# A minibinder interface with a MafI family immunity protein

The target is a MafI family immunity protein from Proteus mirabilis, and the sequence used may represent one domain of it. Its binding site is largely helical, with a group of aromatic side chains alongside several acidic ones.

Target sequence: MMNEFYNFGLTFSGRLTEEQIKFALSYLEFNEWGIALDTFCTYLCDEDVNINLHEYDTLLRFNQEMGMPLSRNVILYLRNLVSQ

Starting binder, a minibinder of 93 residues: MSASSERGPKPSRRYRATLERHAVKLARDYVALVESGEDDDENKKQLLLLFGLAMAGINGTVAEFFEWAAEGPTLEEARRRYEPEVREVLAAA

Predicted structure:
Amino acid sequence: MMNEFYNFGLTFSGRLTEEQIKFALSYLEFNEWGIALDTFCTYLCDEDVNINLHEYDTLLRFNQEMGMPLSRNVILYLRNLVSQ
Amino acid sequence: MSASSERGPKPSRRYRATLERHAVKLARDYVALVESGEDDDENKKQLLLLFGLAMAGINGTVAEFFEWAAEGPTLEEARRRYEPEVREVLAAA
């Protein structure tokens, strides 16, 4: 789970800044996985990052595995970022 | 006639609210650990570093935080730097 989310985050190079990715993923070093996911997804929402359906489903799976750190508002906003 | 043309809505910035929520959680975890009486200086320092990282994100000082953290601060150095701010954050929550 940690390695998978870490590698998933790195695929957003070019869509998020390297500083944003590094900051969000830094929480993984301290076993704060929920905070890491919540921070990462907040950046996606704030930057209106274009994601695909597979990426969205992957984020939802991480959310489930981490005990649902994401708020309903973030989940709904992430859905709107999915490209048709 | 529109009296509110100047006040057009701005998108809310979710990341600040998110980081503030993280800072409150970490501050509460730190205080709970201190009040437990556990002799767990490593976890106390880790919580203060995490709190500091969240505050650095809020304040736009993340690079400064990592430069300082790379020096290998002690628990006492982390307390001196962040305990007053932990108290302020919790008082405002």

In the starting design, binder helix 1 runs past target Glu32, Ile35, Asp38, Thr42 and Asp46 and also reaches Phe23. Helices 2 and 3 lie mainly against target Phe23, Ser26, Tyr27 and Phe30.

All structures and changes in binding described here are computed, and none is measured. Each variant is made from, and compared with, the best design up to that point, called the parent.

## Helix 1 at target Asp38, and the preceding loop

In the His22Ser variant, the predicted interaction with the target is weakened. In the parent, His22 of binder helix 1 rests against target Ile35 and Asp38 and forms a hydrogen bond with the latter. The variant cannot be placed reliably on the target, but serine is probably too short to supply both the packing and the hydrogen bond. His22 is retained.

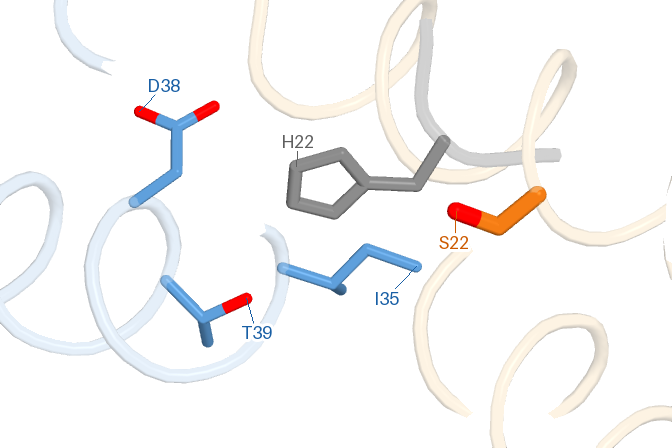
Binder His22Ser beside target Ile35, Asp38 and Thr39, with the old side chain in gray, the new one in orange and target residues in blue. Only one of the repeated predictions is pictured each time, with dashes for its possible hydrogen bonds; the description keeps to bonds found in a majority of the models.

Under Arg21Tyr, computed affinity for the target goes down. Binder Arg21, also in helix 1, forms a salt bridge with target Asp38, whereas the tyrosine variant yields no dependable model of the complex. A neutral ring cannot replace the charge pairing, which is a likely reason for the decline. The parent is unchanged.

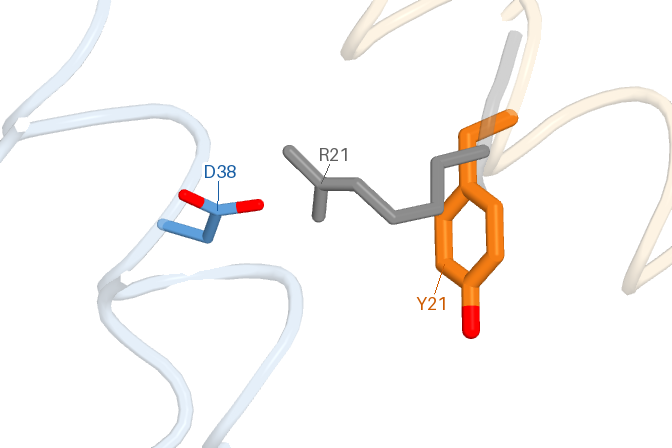
Binder Arg21Tyr beside target Asp38.

With Gly8Gln, modelled binding gets much better. Position 8 lies in a binder loop, and neither residue makes lasting contact with the target. The new contacts appear in helix 1, where binder Arg14 packs against target Cys45 and pairs with Asp46, and binder Tyr15 gains a hydrogen bond to target Tyr43. Replacing a flexible glycine may help to settle the start of that helix. This variant becomes the parent.

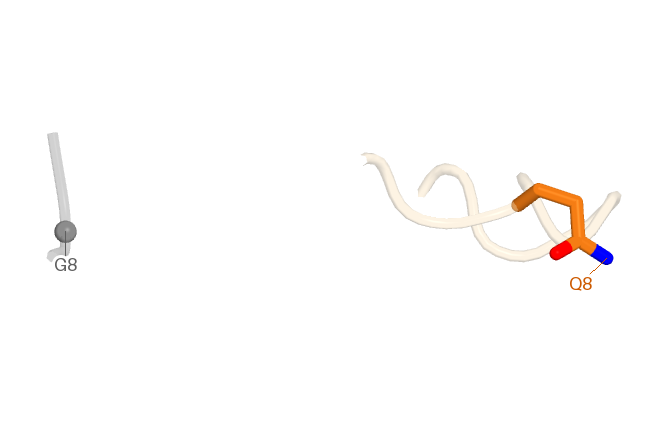
Binder Gly8Gln, with the old binder laid onto the new pose and no target residue near enough to draw.

## Helices 2 and 3 against the aromatic face

Variant Leu50Phe shows a large decrease in predicted affinity relative to the parent. Leu50, in binder helix 2, sits against target Tyr27 and Phe30. With phenylalanine there, the binder's placement becomes uncertain. Although aromatic rings often pack well together, this position seems to lack room for a larger, more rigid side chain. The substitution is dropped.

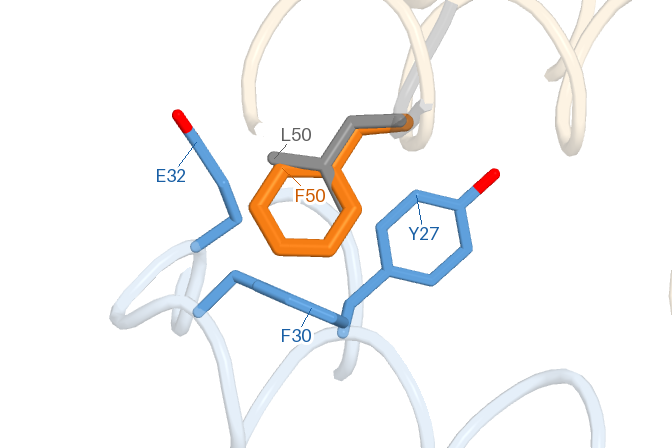
Binder Leu50Phe, laid onto the earlier design's pose, with target Tyr27, Phe30 and Glu32.

For Gln46His, expected binding deteriorates sharply relative to the parent. Binder Gln46, one turn earlier in helix 2, lies against target Phe30. No reliable arrangement emerges for the variant, so its contacts are unknown. A flexible glutamine may follow the surface of the target ring in a way that the stiffer imidazole cannot. Gln46 stays.

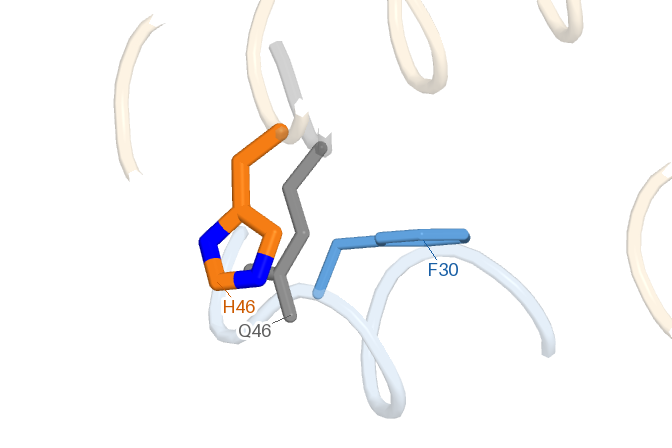
Binder Gln46His beside target Phe30.

In the Phe66Tyr variant, the modelled interaction is weakened. Phe66 of binder helix 3 contacts target Lys22 in the parent, whereas the tyrosine only grazes target Phe23. The binder shifts, so that its Leu19 and Val62 lose target Phe23 and its Leu53 loses target Tyr27. The added hydroxyl appears hard to accommodate without disturbing nonpolar packing across all three helices. Phenylalanine is kept.

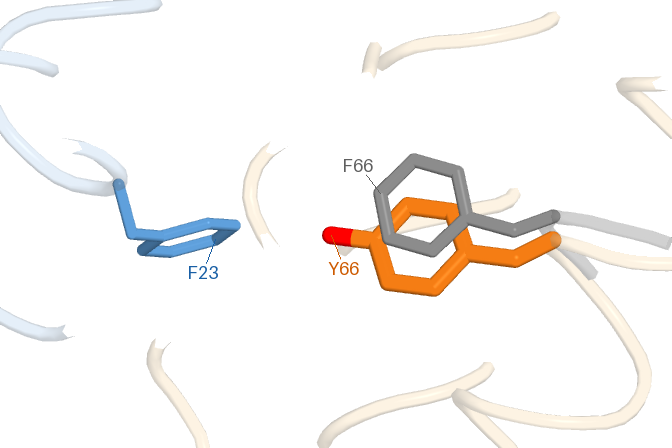
Binder Phe66Tyr near target Phe23, with the old binder laid onto the new pose.

## The flanks at target Glu32 and Tyr43

Under Lys25Thr, predicted affinity falls steeply. Lys25 of binder helix 1 forms a salt bridge with target Glu32, and the variant has no well-defined position on the target. Threonine lacks both the charge and the reach of lysine, and its branched side chain is less suited to a helix, so several effects may contribute. The parent stands.

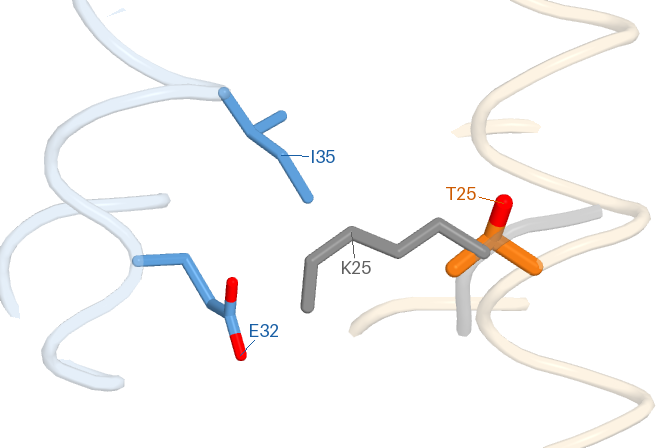
Binder Lys25Thr with target Glu32 and Ile35.

With Tyr15Lys, computed binding gets worse. Binder Tyr15, early in helix 1, packs against target Thr42 and Tyr43 and forms a hydrogen bond with Tyr43. Lysine does the same, so the contacts do not explain the result. One possibility is the cost of partly burying a charge where a neutral ring lies in the parent. Lysine is not adopted.

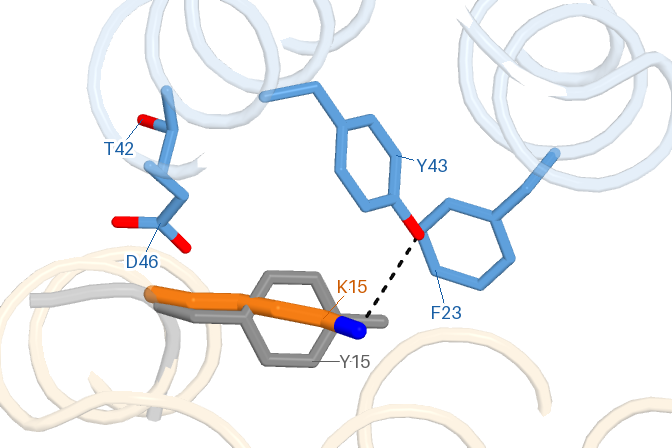
Binder Tyr15Lys with target Phe23, Thr42, Tyr43 and Asp46.

Variant Lys25Glu has much lower predicted affinity than the parent. The substitution reverses the charge of the binder residue that pairs with target Glu32, and the complex can no longer be modelled with confidence. Repulsion between the carboxylates is plausible, but neutral threonine also fares badly, which points to loss of the salt bridge as a shared cause in this parent. Lys25 is retained.

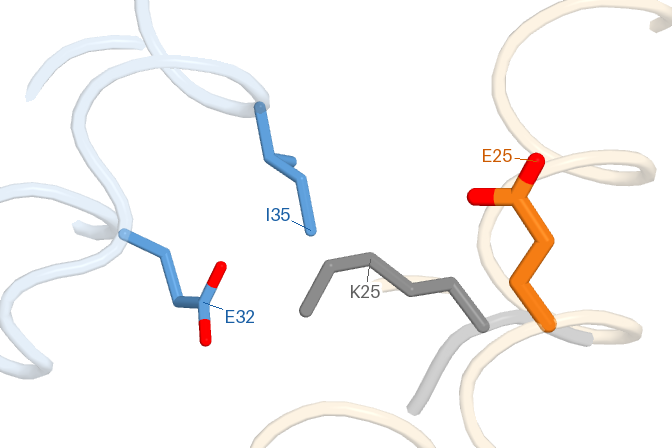
Binder Lys25Glu with target Glu32 and Ile35.

For Asn43Arg, modelled binding improves relative to the parent. Asn43, in binder helix 2, has no persistent contact with the target, whereas arginine forms a salt bridge with target Glu32. The longer, positively charged side chain presumably spans a gap that asparagine cannot, tying helix 2 to this acidic residue. Arg43 is carried forward with Gln8.

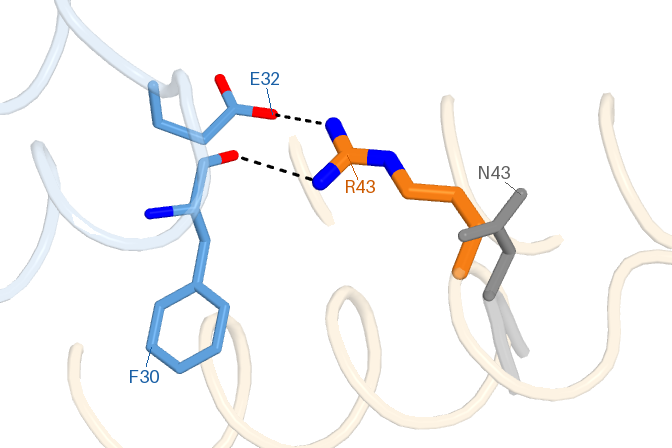
Binder Asn43Arg with target Phe30 and Glu32.

In the variant combining Thr18His and Ala54Val, the predicted interaction is greatly weakened. In the parent, Thr18 of binder helix 1 touches target Thr42 and forms a hydrogen bond with it, while the backbone of Ala54 in helix 2 is hydrogen-bonded to target Tyr27. The variant gives no trustworthy pose. Both substitutions add bulk at close contacts and could cause crowding, but this variant does not separate their effects. Neither is kept.

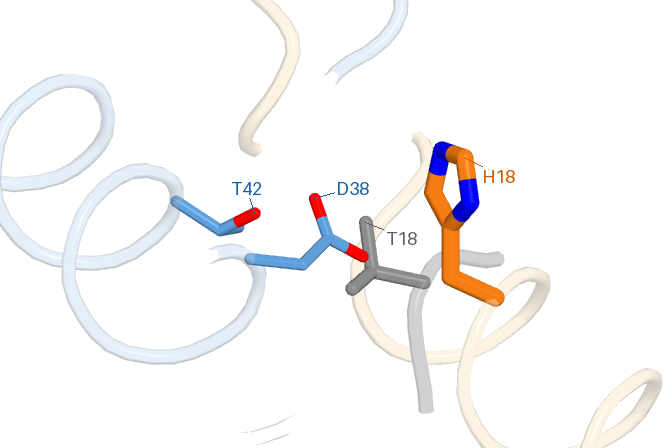
Binder Thr18His with target Asp38 and Thr42.

Under Leu26Glu and Gln46Phe together, computed affinity drops sharply. Binder Leu26, in helix 1, covers target Ile35 in the parent, and binder Gln46 meets target Phe30. The variant's contacts cannot be assigned reliably. Glutamate would bring a negative charge to a nonpolar contact near target Glu32, and phenylalanine may fit poorly at position 46, as histidine seems to. Either or both could be responsible, and the parent is unchanged.

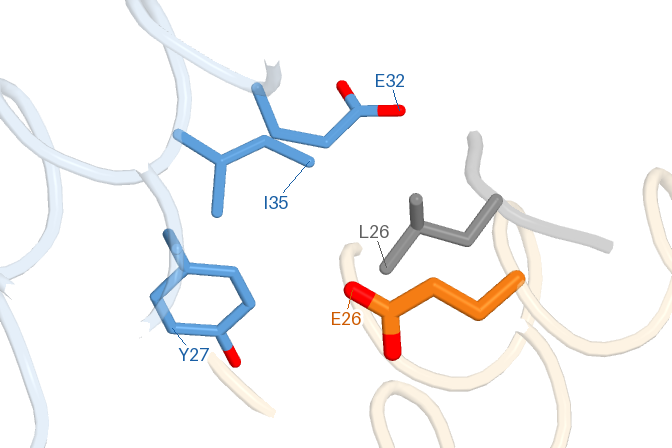
Binder Leu26Glu with target Tyr27, Glu32 and Ile35.

With Tyr15Met, predicted binding gets much better. Methionine gives up the hydrogen bond to target Tyr43 but keeps the packing against Thr42 and Tyr43 and extends it to Thr39. Elsewhere, binder Leu49 comes into contact with target Phe30. Taken with the lysine variant, this suggests that a flexible, uncharged fit matters more at position 15 than the hydrogen bond does. Met15 joins the parent.

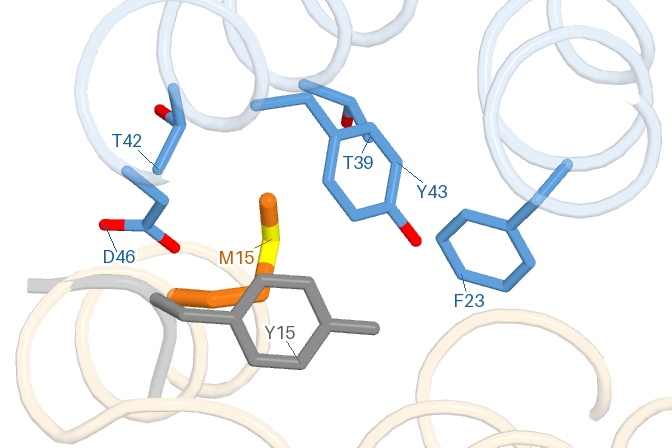
Binder Tyr15Met with target Phe23, Thr39, Thr42, Tyr43 and Asp46.

## Around target Tyr27, Phe30 and Ile35

Variant Ala54Val, now a single substitution, shows decreased modelled affinity relative to the parent. Side-chain packing against target Tyr27 replaces the backbone hydrogen bond to that residue. Binder His22 also loses contact with target Thr39, and binder Lys25 loses its salt bridge with target Glu32. Binder Asp29 no longer lies close to the like charge of Glu32, but any relief is apparently insufficient. Valine may hold the surfaces apart, and alanine is kept.

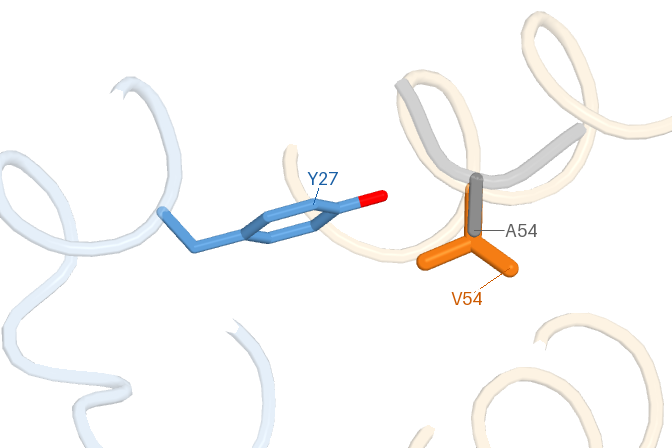
Binder Ala54Val beside target Tyr27.

For Leu26Trp, expected binding deteriorates greatly relative to the parent. Both side chains pack against target Glu32 and Ile35, so the differences lie among their neighbours. As with Ala54Val, binder His22 parts from target Thr39, and binder Lys25 and Asp29 part from target Glu32. The broad indole may wedge helix 1 away from the target, although these contacts do not explain why the penalty is larger here. Leu26 stays.

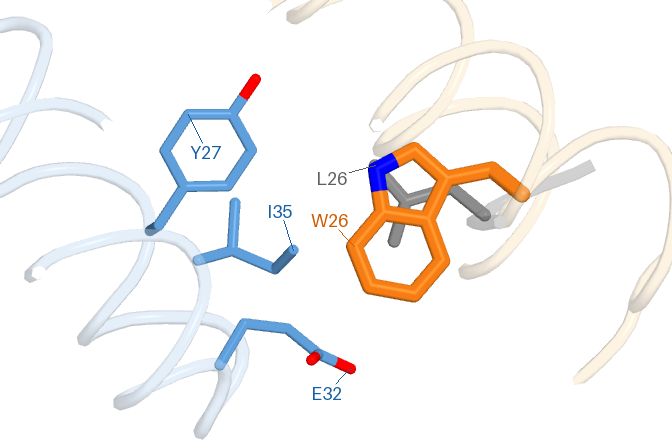
Binder Leu26Trp with target Tyr27, Glu32 and Ile35.

In the variant combining Glu6Lys and Leu50Ala, the predicted interaction is strengthened. Binder loop position 6 has no stable target contact before or after. Ala50 still touches target Tyr27 and Phe30 but, unlike leucine, does not reach Glu32. Binder Leu53 gains contacts with target Ser26 and Phe30, and binder Phe65 also meets Phe30, while the salt bridge from binder Lys25 to target Glu32 is lost.

A smaller residue at position 50 may let helices 2 and 3 settle closer, which would agree with the result for phenylalanine there. Lys6 could also help through long-range attraction to the acidic target, and neither substitution is tested alone. Both are carried forward.

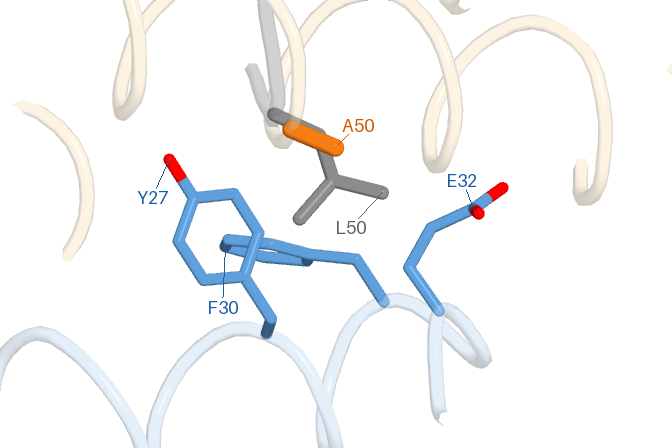
Binder Leu50Ala with target Tyr27, Phe30 and Glu32.

Under Leu53Ala and Phe65Asp together, computed affinity goes down. Leu53 of binder helix 2 spans target Phe23, Ser26, Tyr27 and Phe30, of which alanine reaches only Tyr27. In helix 3, binder Phe65 lies against target Phe30, whereas aspartate finds no regular partner. Binder Phe66 also loses target Lys22. Reduced nonpolar cover of the aromatic face is the likely cause, though the share of each substitution is unknown. Neither is adopted.

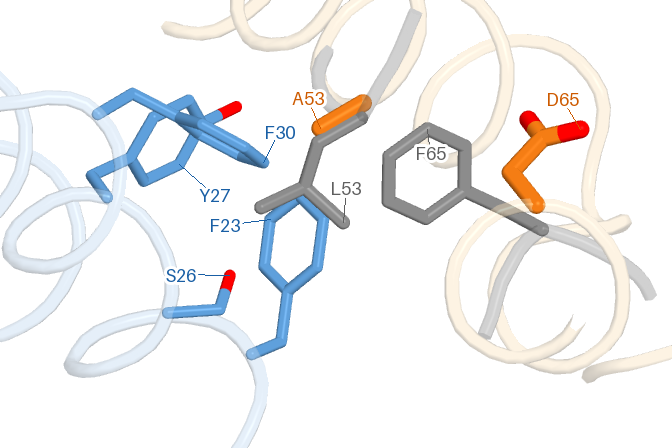
Binder Leu53Ala and Phe65Asp with target Phe23, Ser26, Tyr27 and Phe30.

With Leu26Lys, predicted binding stays about where it is in the parent. Lysine preserves the packing against target Glu32 and Ile35 and adds a salt bridge with Glu32, and binder Asp29 is no longer close to that residue. Its slender hydrocarbon stem seems to stand in for leucine, while the cost of removing water from the charges may offset their attraction. The parent keeps Leu26.

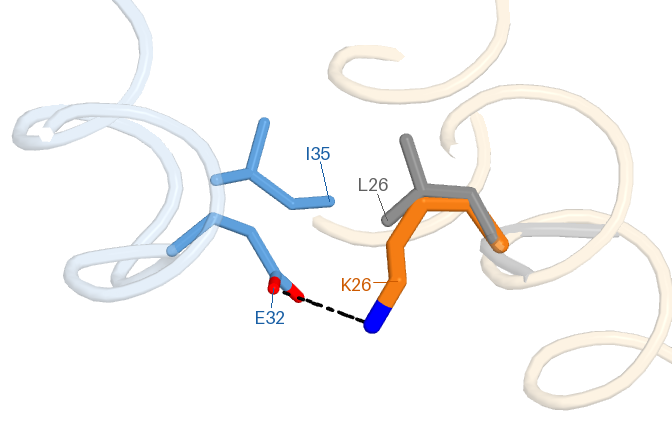
Binder Leu26Lys with target Glu32 and Ile35.

## The interface as a whole

The best design of the series carries Glu6Lys, Gly8Gln, Tyr15Met, Asn43Arg and Leu50Ala. Its predicted binding is far better than that of the starting design, and its interface is modelled with confidence.

Final binder sequence: MSASSKRQPKPSRRMRATLERHAVKLARDYVALVESGEDDDERKKQLLLAFGLAMAGINGTVAEFFEWAAEGPTLEEARRRYEPEVREVLAAA

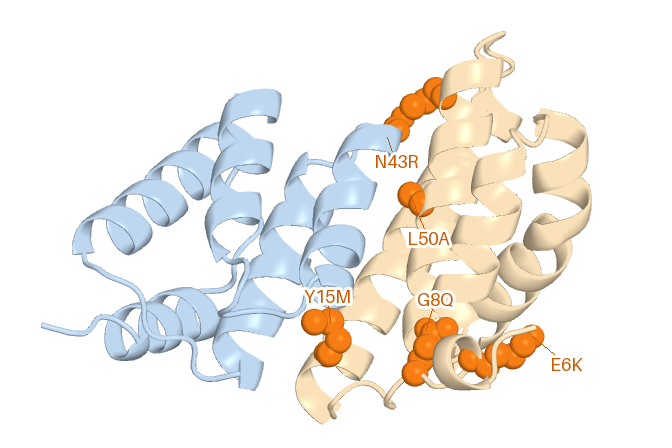
The whole final complex, with the target in pale blue, the binder in pale orange and side chains that differ from the start as orange spheres.

The predictions favor a binder that covers target Phe23, Tyr27 and Phe30 with closely fitted, mostly nonpolar side chains. Binder Leu53 and Phe65, tested only as a pair, appear to support this surface, together with Phe66 and a flexible Gln46. Binder Leu19, Leu49 and Val62 also contribute contacts but are not varied. Small residues are favored at binder positions 50 and 54, although Ala50 is assessed only alongside Lys6.

Along the acidic part of the site, the predictions favor complementary charges and hydrogen bonds: binder Arg21 and His22 at target Asp38, binder Arg43 at target Glu32 and, on the evidence of contacts alone, binder Arg14 at target Asp46. Binder Lys25 matters before Arg43 is present, but its salt bridge is absent from the final model. Methionine is the best residue tried at binder position 15, and position 26 accepts leucine or lysine. Glutamine is strongly preferred to glycine at loop position 8, despite making no lasting contact itself.

The changes predicted to weaken binding, and so to be avoided, are added bulk at binder positions 26, 50 and 54, histidine at 46, a ring hydroxyl at 66, lysine at 15, loss of the partners of target Asp38, and removal of nonpolar cover from the aromatic face.